The binder covers a patch of an ANTAR domain-containing protein from an unclassified Streptomyces. Here, helices present a largely hydrophobic surface with an acidic edge, next to a short loop bearing a tryptophan. All structures and binding effects below are computed rather than measured, so they may be mistaken.

Target sequence: MSEDHDLVEKITALHEEVARLRLAVASDAVVDQAIGVVITLGTLRPEEGWEVLQAVARQTGTKLLDVADHLVRWAHSGWLPDTLEQALDAALTRDAR

Starting antibody Fv: VH: EVQLQESGPGLVKPSETLSLTCTVSGFKVMFYPVSWVRQPPGKGLEWLGVMRVLNIVNYNSVFKSRLTISKDNSKNQVSLKLSSVTAADTAVYYCARDGREGIPSDYWGQGTLVTVSS VL: DIVLTQSPDSLAVSLGERATINCRASESLYRDGYDSLHWFQQKPGQPPKLLIYRASTRASGIPDRFSGSGSRTDFTLTISSLQAEDVAVYYCHQDLNYLSTFGGGTKVEIK

Here is the predicted structure of the unmutated complex.
Amino acid sequence: MSEDHDLVEKITALHEEVARLRLAVASDAVVDQAIGVVITLGTLRPEEGWEVLQAVARQTGTKLLDVADHLVRWAHSGWLPDTLEQALDAALTRDAR
Amino acid sequence: EVQLQESGPGLVKPSETLSLTCTVSGFKVMFYPVSWVRQPPGKGLEWLGVMRVLNIVNYNSVFKSRLTISKDNSKNQVSLKLSSVTAADTAVYYCARDGREGIPSDYWGQGTLVTVSS
Amino acid sequence: DIVLTQSPDSLAVSLGERATINCRASESLYRDGYDSLHWFQQKPGQPPKLLIYRASTRASGIPDRFSGSGSRTDFTLTISSLQAEDVAVYYCHQDLNYLSTFGGGTKVEIK
Repeated sequence: MSEDHDLVEKITALHEEVARLRLAVASDAVVDQAIGVVITLGTLRPEEGWEVLQAVARQTGTKLLDVADHLVRWAHSGWLPDTLEQALDAALTRDAR
Repeated sequence: EVQLQESGPGLVKPSETLSLTCTVSGFKVMFYPVSWVRQPPGKGLEWLGVMRVLNIVNYNSVFKSRLTISKDNSKNQVSLKLSSVTAADTAVYYCARDGREGIPSDYWGQGTLVTVSS
Repeated sequence: DIVLTQSPDSLAVSLGERATINCRASESLYRDGYDSLHWFQQKPGQPPKLLIYRASTRASGIPDRFSGSGSRTDFTLTISSLQAEDVAVYYCHQDLNYLSTFGGGTKVEIK
């Protein structure tokens, strides 16, 4: 009982750790994809695309990952929420000096 | 208020290039696809192509060798050029904006007639 | 290229009666949970007007008498009670993979 209980707890903790790490990797990929969308749209360098993505998130009060998810889906579907469109337009216009 | 307006010469000589501009307001061409559609007098609608977001263009295969669609984000314009025109290219030319995801062209210009004649 | 075949080419219907227009696609238009088949109305001297999108969804401001049905390759536009202002040419349209085509059109007139 004691050894079996300890082993089950360790296996459970490892499964939770693996799940958490997998989520983190997936989240980073979506953000990187969104940076790719932004740099293509604005003819930007990657660091500028990252800055635009962050500005959109701050201006709209939207989580960075949610902004990124919207942009990646938009790249394939052709539609953005109006608030994200306006924030993206403002950020790209500022950087297009 | 979303508006699209086609402009360009109404008369074009055979073998020359037809050039049209779609000027839009109420939205940015950077964020919305814009399609070109034409209609020969007394005939049906013919899709020509679409300028998509991220500067991707898709063309009707029949016209692809003669057709160029471009845009200018700073002027909020989408342009159409059709080379080597003949009388068969006489038509009303429309530009139209695609709507939300999965919604096709929900706003149209009034159209402009282009006549190809000697 | 996806071919859309409309039938009939023209249709005469008495006021208040049902008009039915068919559109057949050369391949399935179903993808990602919906059909990319749409219906437009065009009155003389006017640009086309979106009536129905994704086979069955009415566009904003379109009266209840217009309905769309069907899926995959076979689609129908129905005008349940024809009004005088419904005299027009009706087009089906598909935009699967951003390569659009229109049907040949159906002219609807009052008998």

HC and LC mark the binder's heavy and light chains, each numbered sequentially; residues without a chain label belong to the target.

## Mutant 1

What does HC F31Y/Y32H with LC L96N do? In CDR-H1, HC Phe31 lies against Trp74, Glu85, Leu88 and Asp89, and HC Tyr32 hydrogen-bonds to Glu85. LC Leu96 makes no lasting contact.

Result: This is a far better predicted binder and becomes the best design so far. HC Tyr31 keeps the ring's contacts, reaches Leu41, and hydrogen-bonds to Asp89 and, through its backbone, Trp74. HC His32 still bonds to Glu85, HC Arg52 gains a bond to the His76 backbone, and LC Asn96 stays clear. Tyrosine plausibly suits this border between hydrophobic and acidic surface, though its share is not isolated.

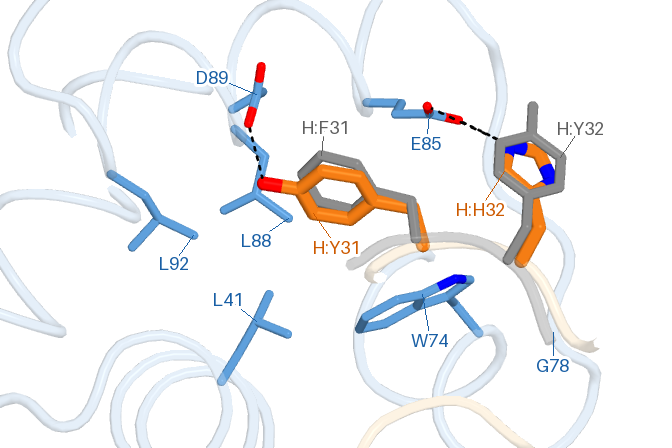
HC F31Y/Y32H near Trp74, Glu85 and Asp89, with old side chains gray, new ones orange and target residues blue. These views use one predicted model apiece and draw its polar contacts as dashes; some don't hold up in repeat predictions, and the text doesn't count them.

## Mutant 2

HC Arg52 hydrogen-bonds to the His76 backbone, HC Arg100 rests on Trp79, and LC Tyr98 bonds to the backbone from His76 to Gly78. How does HC R52K/R100N with LC Y98K fare?

Result: It is predicted to impair binding. HC Lys52 and HC Asn100 only graze the target, and LC Lys98 loses steady contact, which probably loosens the hold on the loop.

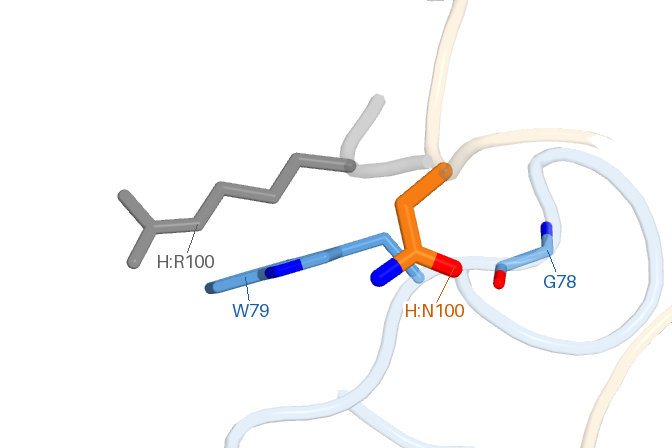
HC R100N beside Gly78 and Trp79.

## Mutant 3

What if HC G102Y adds a ring at a position without steady contact, while LC Y98F takes the hydroxyl from the tyrosine bonded to the loop backbone?

Result: The mutant is a poorer predicted binder. HC Tyr102 meets Trp79 but HC Arg100 leaves it, and LC Phe98 touches only His76. Trading one Trp79 partner for another may not repay the lost hydrogen bonds.

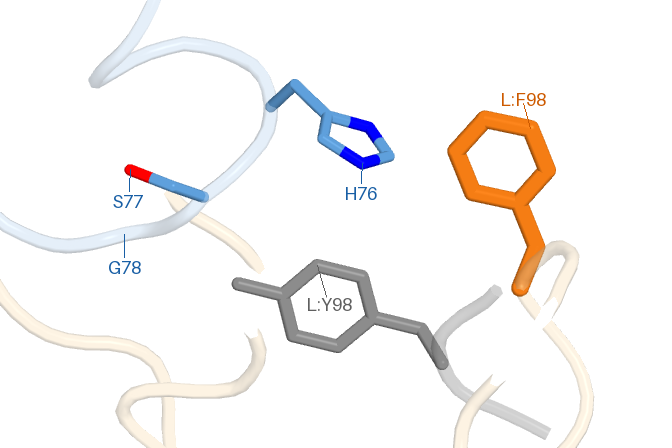
LC Y98F beside His76, Ser77 and Gly78.

## Mutant 4

HC His32 bonds to Glu85, HC Leu54 in CDR-H2 covers Thr40, Leu41 and Ala75, and LC Tyr98 holds the loop backbone. What follows from HC H32S/L54F with LC Y98F?

Result: Predicted binding is much poorer. HC Phe54 adds contact with Trp74, but HC Ser32 loses Glu85, and both LC Phe98 and HC Arg52 lack the earlier backbone bonds. These polar losses likely outweigh the extra packing.

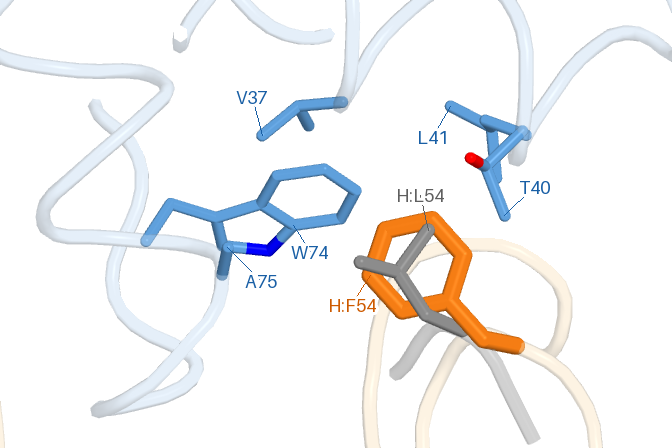
HC L54F among Thr40, Leu41, Trp74 and Ala75.

## Mutant 5

How about HC R52Y/V53N/R100A? The original residues contact, respectively, the His76 backbone, the Trp74 and Ala75 pair, and Trp79.

Result: These substitutions are predicted to impair binding severely. HC Tyr52 disengages, while HC Asn53 bonds to the Trp74 backbone but loses Ala75, and HC Ala100 still touches Trp79. HC Tyr31 and HC Leu54 also shed contacts, suggesting a disturbed hydrophobic fit.

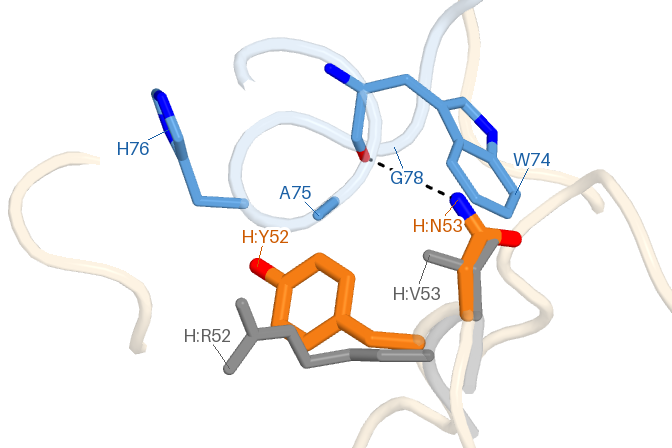
HC R52Y/V53N near Trp74, Ala75 and His76.

## Mutant 6

HC Lys28 forms a salt bridge with Asp89, HC Pro33 touches Gly78, and HC Arg100 lies on Trp79. What does HC K28N/P33A/R100W change?

Result: It gives a poorer predicted binder. HC Trp100 keeps the Trp79 contact, but neutral HC Asn28 cannot form the salt bridge and HC Ala33 loses Gly78. Either loss could be responsible.

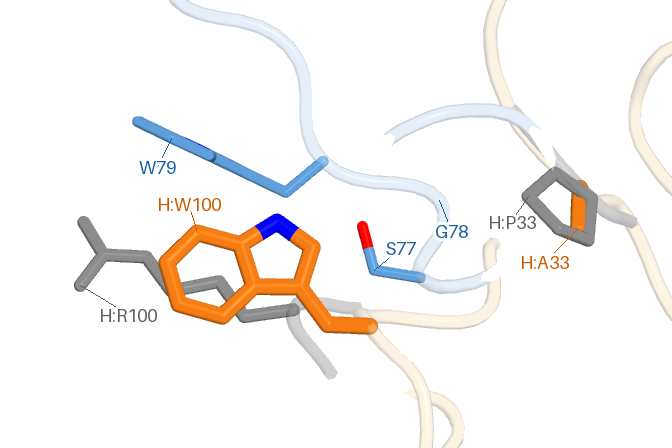
HC P33A/R100W near Gly78 and Trp79, with the old binder overlaid on the new pose.

## Mutant 7

HC Gly99 in CDR-H3 has no stable partner, whereas LC Tyr98 bonds to the loop backbone. What happens with HC G99Y plus LC Y98F?

Result: The pair is predicted to improve binding and is carried forward. HC Tyr99 lies against Trp79 and hydrogen-bonds to it, HC Glu101 gains contact with His76, and LC Phe98 touches Ser77. Since LC Y98F also appears in two poorer mutants, the new tyrosine is the likelier source of the gain.

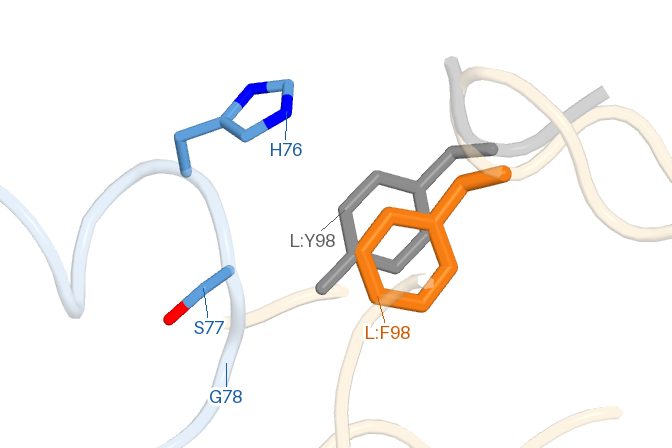
LC Y98F alongside His76, Ser77 and Gly78.

## Mutant 8

HC Tyr99 and HC Arg100 now share Trp79, while HC Gly102 is unengaged. How does HC Y99A/R100I/G102Y compare?

Result: Predicted binding is about unchanged, and the substitutions are not kept. HC Ala99 only brushes the loop, but HC Tyr102 takes up Trp79 and HC Ile100 makes a backbone-to-backbone hydrogen bond with Ser77. Gains and losses appear to cancel.

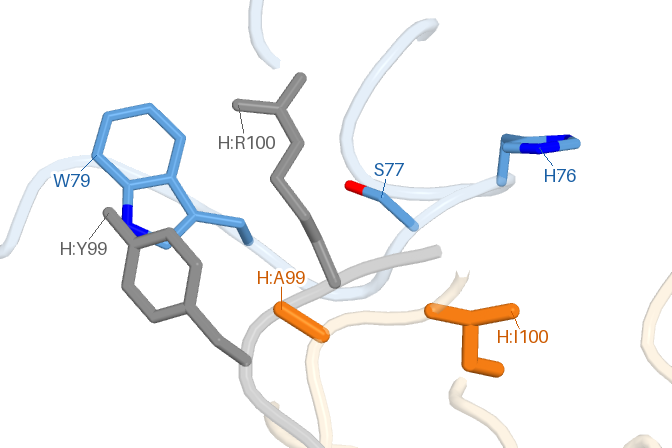
HC Y99A/R100I near Ser77 and Trp79, with the old binder overlaid on the new pose.

## Mutant 9

HC Met30 touches Leu41, HC Tyr31 spans the hydrophobic surface and acidic edge, and HC Glu101 bonds to His76 and Ser77. What comes of HC M30L/Y31L/E101I?

Result: This is a far poorer predicted binder. It cannot be placed reliably on the target, so contacts offer no explanation.

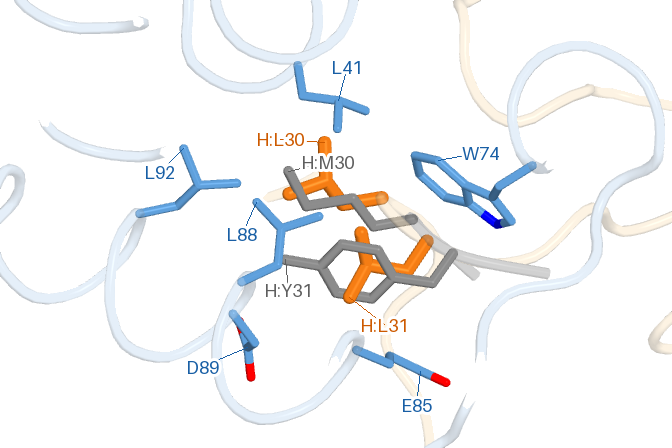
HC M30L/Y31L with Leu41, Trp74 and Asp89.

## Mutant 10

What about HC R100I/G102Y/S105F? Of the residues replaced, only HC Arg100 steadily touches the target, at Trp79.

Result: A better predicted binder emerges and becomes the best design so far. HC Ile100 bonds backbone to backbone with Ser77, HC Tyr102 joins HC Tyr99 on Trp79, and HC Arg52 gains a bond to the Ala75 backbone. Comparison with mutant 8 suggests that two rings on the broad tryptophan side chain do more than one. HC Phe105 makes no steady contact but might help indirectly.

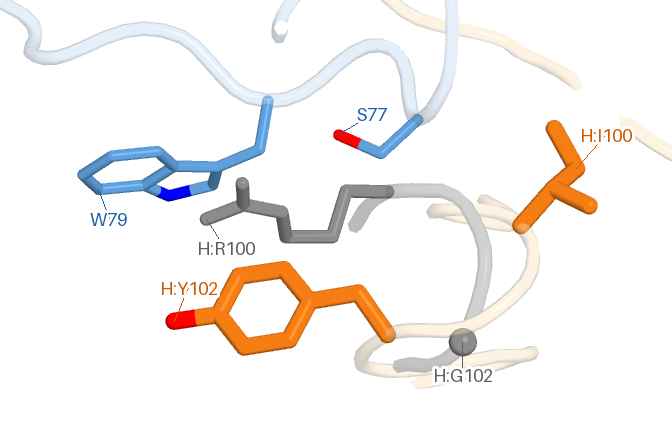
HC R100I/G102Y near Ser77 and Trp79, with the old binder overlaid on the new pose.

## Mutant 11

HC Tyr31 stretches from Leu41 to Asp89, and HC Leu54 now covers Thr40, Leu41 and Trp74. How does the design respond to HC Y31V/L54R?

Result: The pair is predicted to impair binding greatly, and no dependable model of the complex results. Losing a ring and putting a charge on hydrophobic surface are both possible causes.

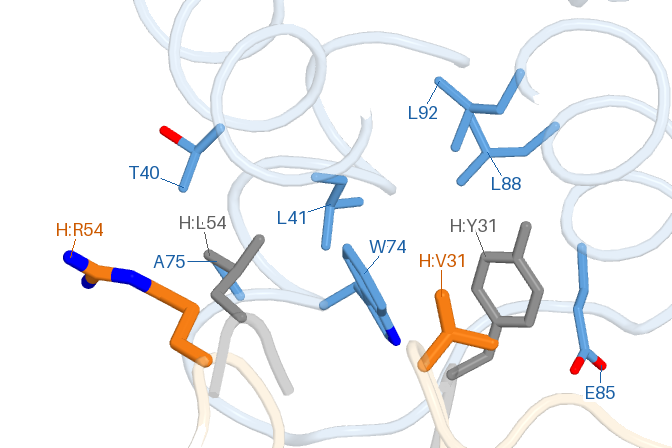
HC Y31V/L54R with Thr40, Leu41, Trp74 and Leu88.

## Mutant 12

HC Met30, HC Val53 and HC Leu54 together cover Thr40, Leu41, Trp74 and Ala75. What is the effect of HC M30I/V53G/L54S?

Result: Predicted binding is far poorer. All three replacements merely skim the surface, probably because glycine and serine offer too little nonpolar bulk to cover it.

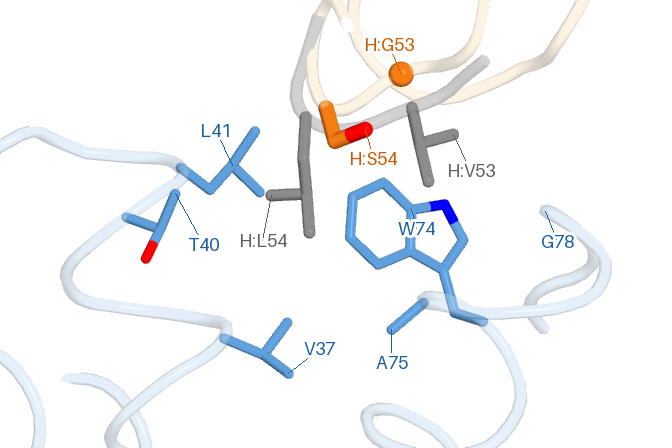
HC V53G/L54S facing Leu41, Trp74 and Ala75.

## Mutant 13

Where does HC P33T/L54F lead, replacing the proline on Gly78 and the leucine on Thr40, Leu41 and Trp74?

Result: It makes a poorer predicted binder. HC Phe54 additionally reaches Val37 and Ala75, but HC Thr33 hardly meets the loop and HC Arg52 loses its Ala75 bond. As in mutant 4, wider coverage by phenylalanine may not offset losses nearby.

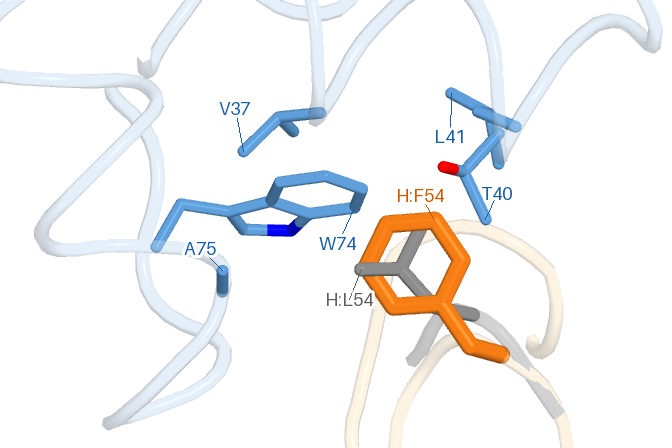
HC L54F among Val37, Thr40, Leu41, Trp74 and Ala75.

## Mutant 14

HC Tyr31 bonds to Asp89, while HC Tyr99 and HC Tyr102 lie on Trp79. What if HC Y31F/Y99G/Y102G restores the starting residues?

Result: The reversal is predicted to impair binding sharply. HC Phe31 remains well packed but lacks the Asp89 bond, neither glycine holds Trp79, and HC Ile100 loses its Ser77 bond. The tyrosines seem important as a group, though their shares cannot be separated.

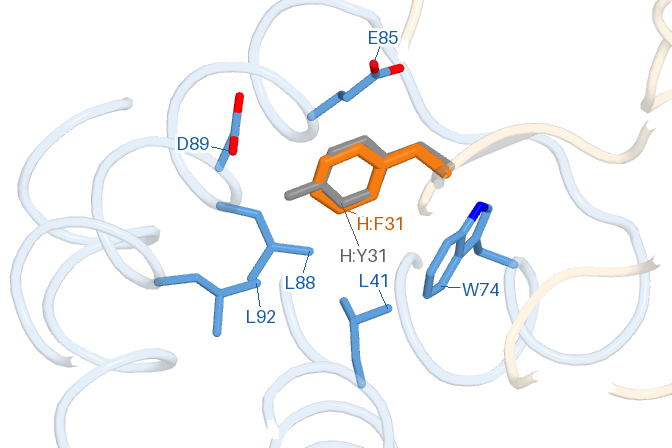
HC Y31F near Trp74, Glu85, Leu88 and Asp89.

## Mutant 15

How does HC Y31I/V53M/Y99N perform? It replaces the tyrosine by Leu88 and Asp89, the valine on Trp74 and Ala75, and a tyrosine on Gly78 and Trp79.

Result: The mutant is a much poorer predicted binder, with an uncertain position on the target. Removing rings from two parts of the interface may be why, but there are no reliable contacts to check.

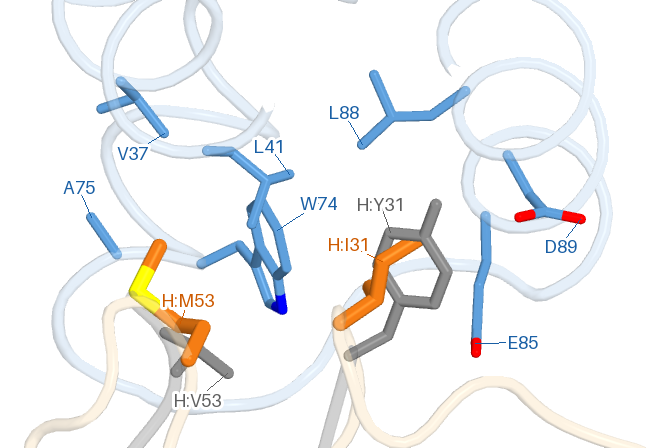
HC Y31I/V53M with Leu41, Trp74, Ala75 and Asp89.

## Mutant 16

HC Val53 and HC Leu54 share Trp74, the leucine also covers Thr40 and Leu41, and HC Tyr99 touches Gly78 and Trp79. What does HC V53L/L54S/Y99F bring?

Result: It is predicted to impair binding heavily. HC Leu53 and HC Phe99 retain their predecessors' partners, whereas HC Ser54 retains none. With mutant 12, this points to the missing leucine as a likely cause.

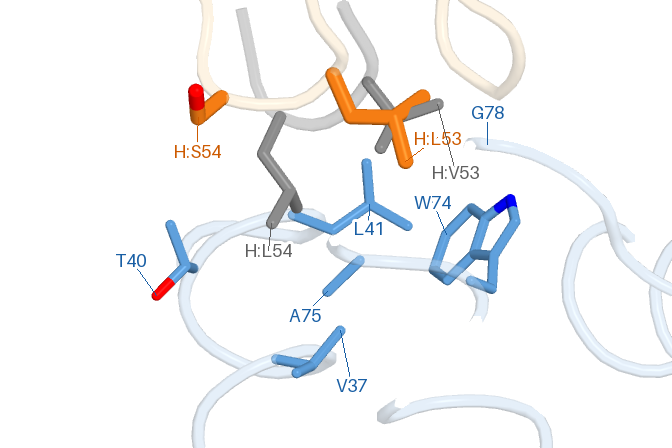
HC V53L/L54S facing Thr40, Leu41, Trp74 and Ala75.

## Mutant 17

HC Lys28 and HC Tyr31 both engage Asp89, by a salt bridge and a hydrogen bond. What happens with HC K28N/Y31T?

Result: Predicted binding is much poorer. HC Thr31 bonds to Trp74 and Glu85 but misses Leu41, Leu88 and Asp89, and HC Asn28 only grazes Glu85. Releasing Asp89 and losing the ring's packing probably both count.

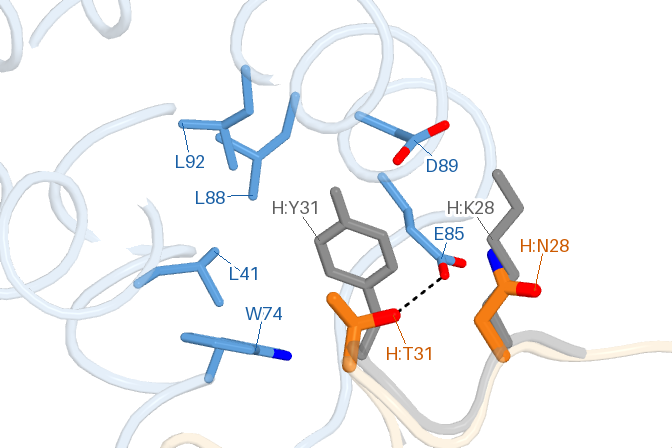
HC K28N/Y31T near Trp74, Glu85 and Asp89.

## What the target wants

The best design overall is mutant 10, a far better predicted binder than the start, with a confidently modelled interface. It carries HC F31Y/Y32H/G99Y/R100I/G102Y/S105F and LC L96N/Y98F.

Final sequence: VH: EVQLQESGPGLVKPSETLSLTCTVSGFKVMYHPVSWVRQPPGKGLEWLGVMRVLNIVNYNSVFKSRLTISKDNSKNQVSLKLSSVTAADTAVYYCARDYIEYIPFDYWGQGTLVTVSS VL: DIVLTQSPDSLAVSLGERATINCRASESLYRDGYDSLHWFQQKPGQPPKLLIYRASTRASGIPDRFSGSGSRTDFTLTISSLQAEDVAVYYCHQDNNFLSTFGGGTKVEIK

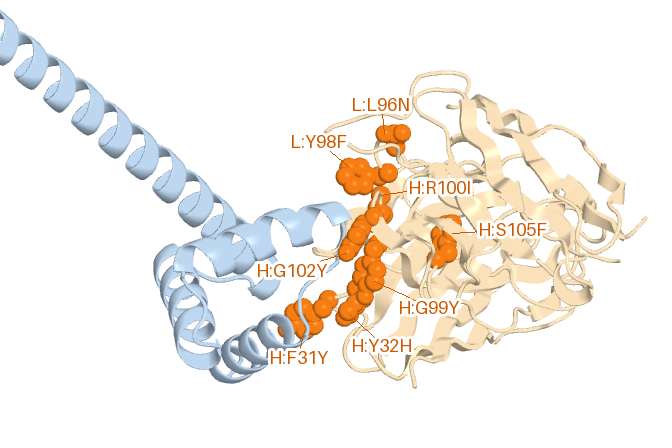
The final complex, with the target pale blue, the binder pale orange and side chains changed from the start as orange spheres.

Every mutant combines substitutions, so preferences at single positions are inferred. At the acidic edge, the predictions favor HC Tyr31, with its ring against Leu41 and Leu88 and a hydrogen bond to Asp89. Beside it, they favor a positive HC Lys28 for Asp89 and a side chain long enough to bond to Glu85, such as HC His32.

Over Leu41, Trp74 and Ala75, they favor medium-sized nonpolar side chains: HC Met30, HC Val53 and HC Leu54. Along the loop, they favor aromatic rings at HC 99 and 102 against Trp79, HC Pro33 on Gly78, and nearby hydrogen bonds from HC Arg52, HC Glu101 and the HC Ile100 backbone.

The predictions argue against non-aromatic residues at HC 31, small polar or charged ones at HC 54, and giving up hydrogen bonds around the loop without a firmer hold on Trp79 in return.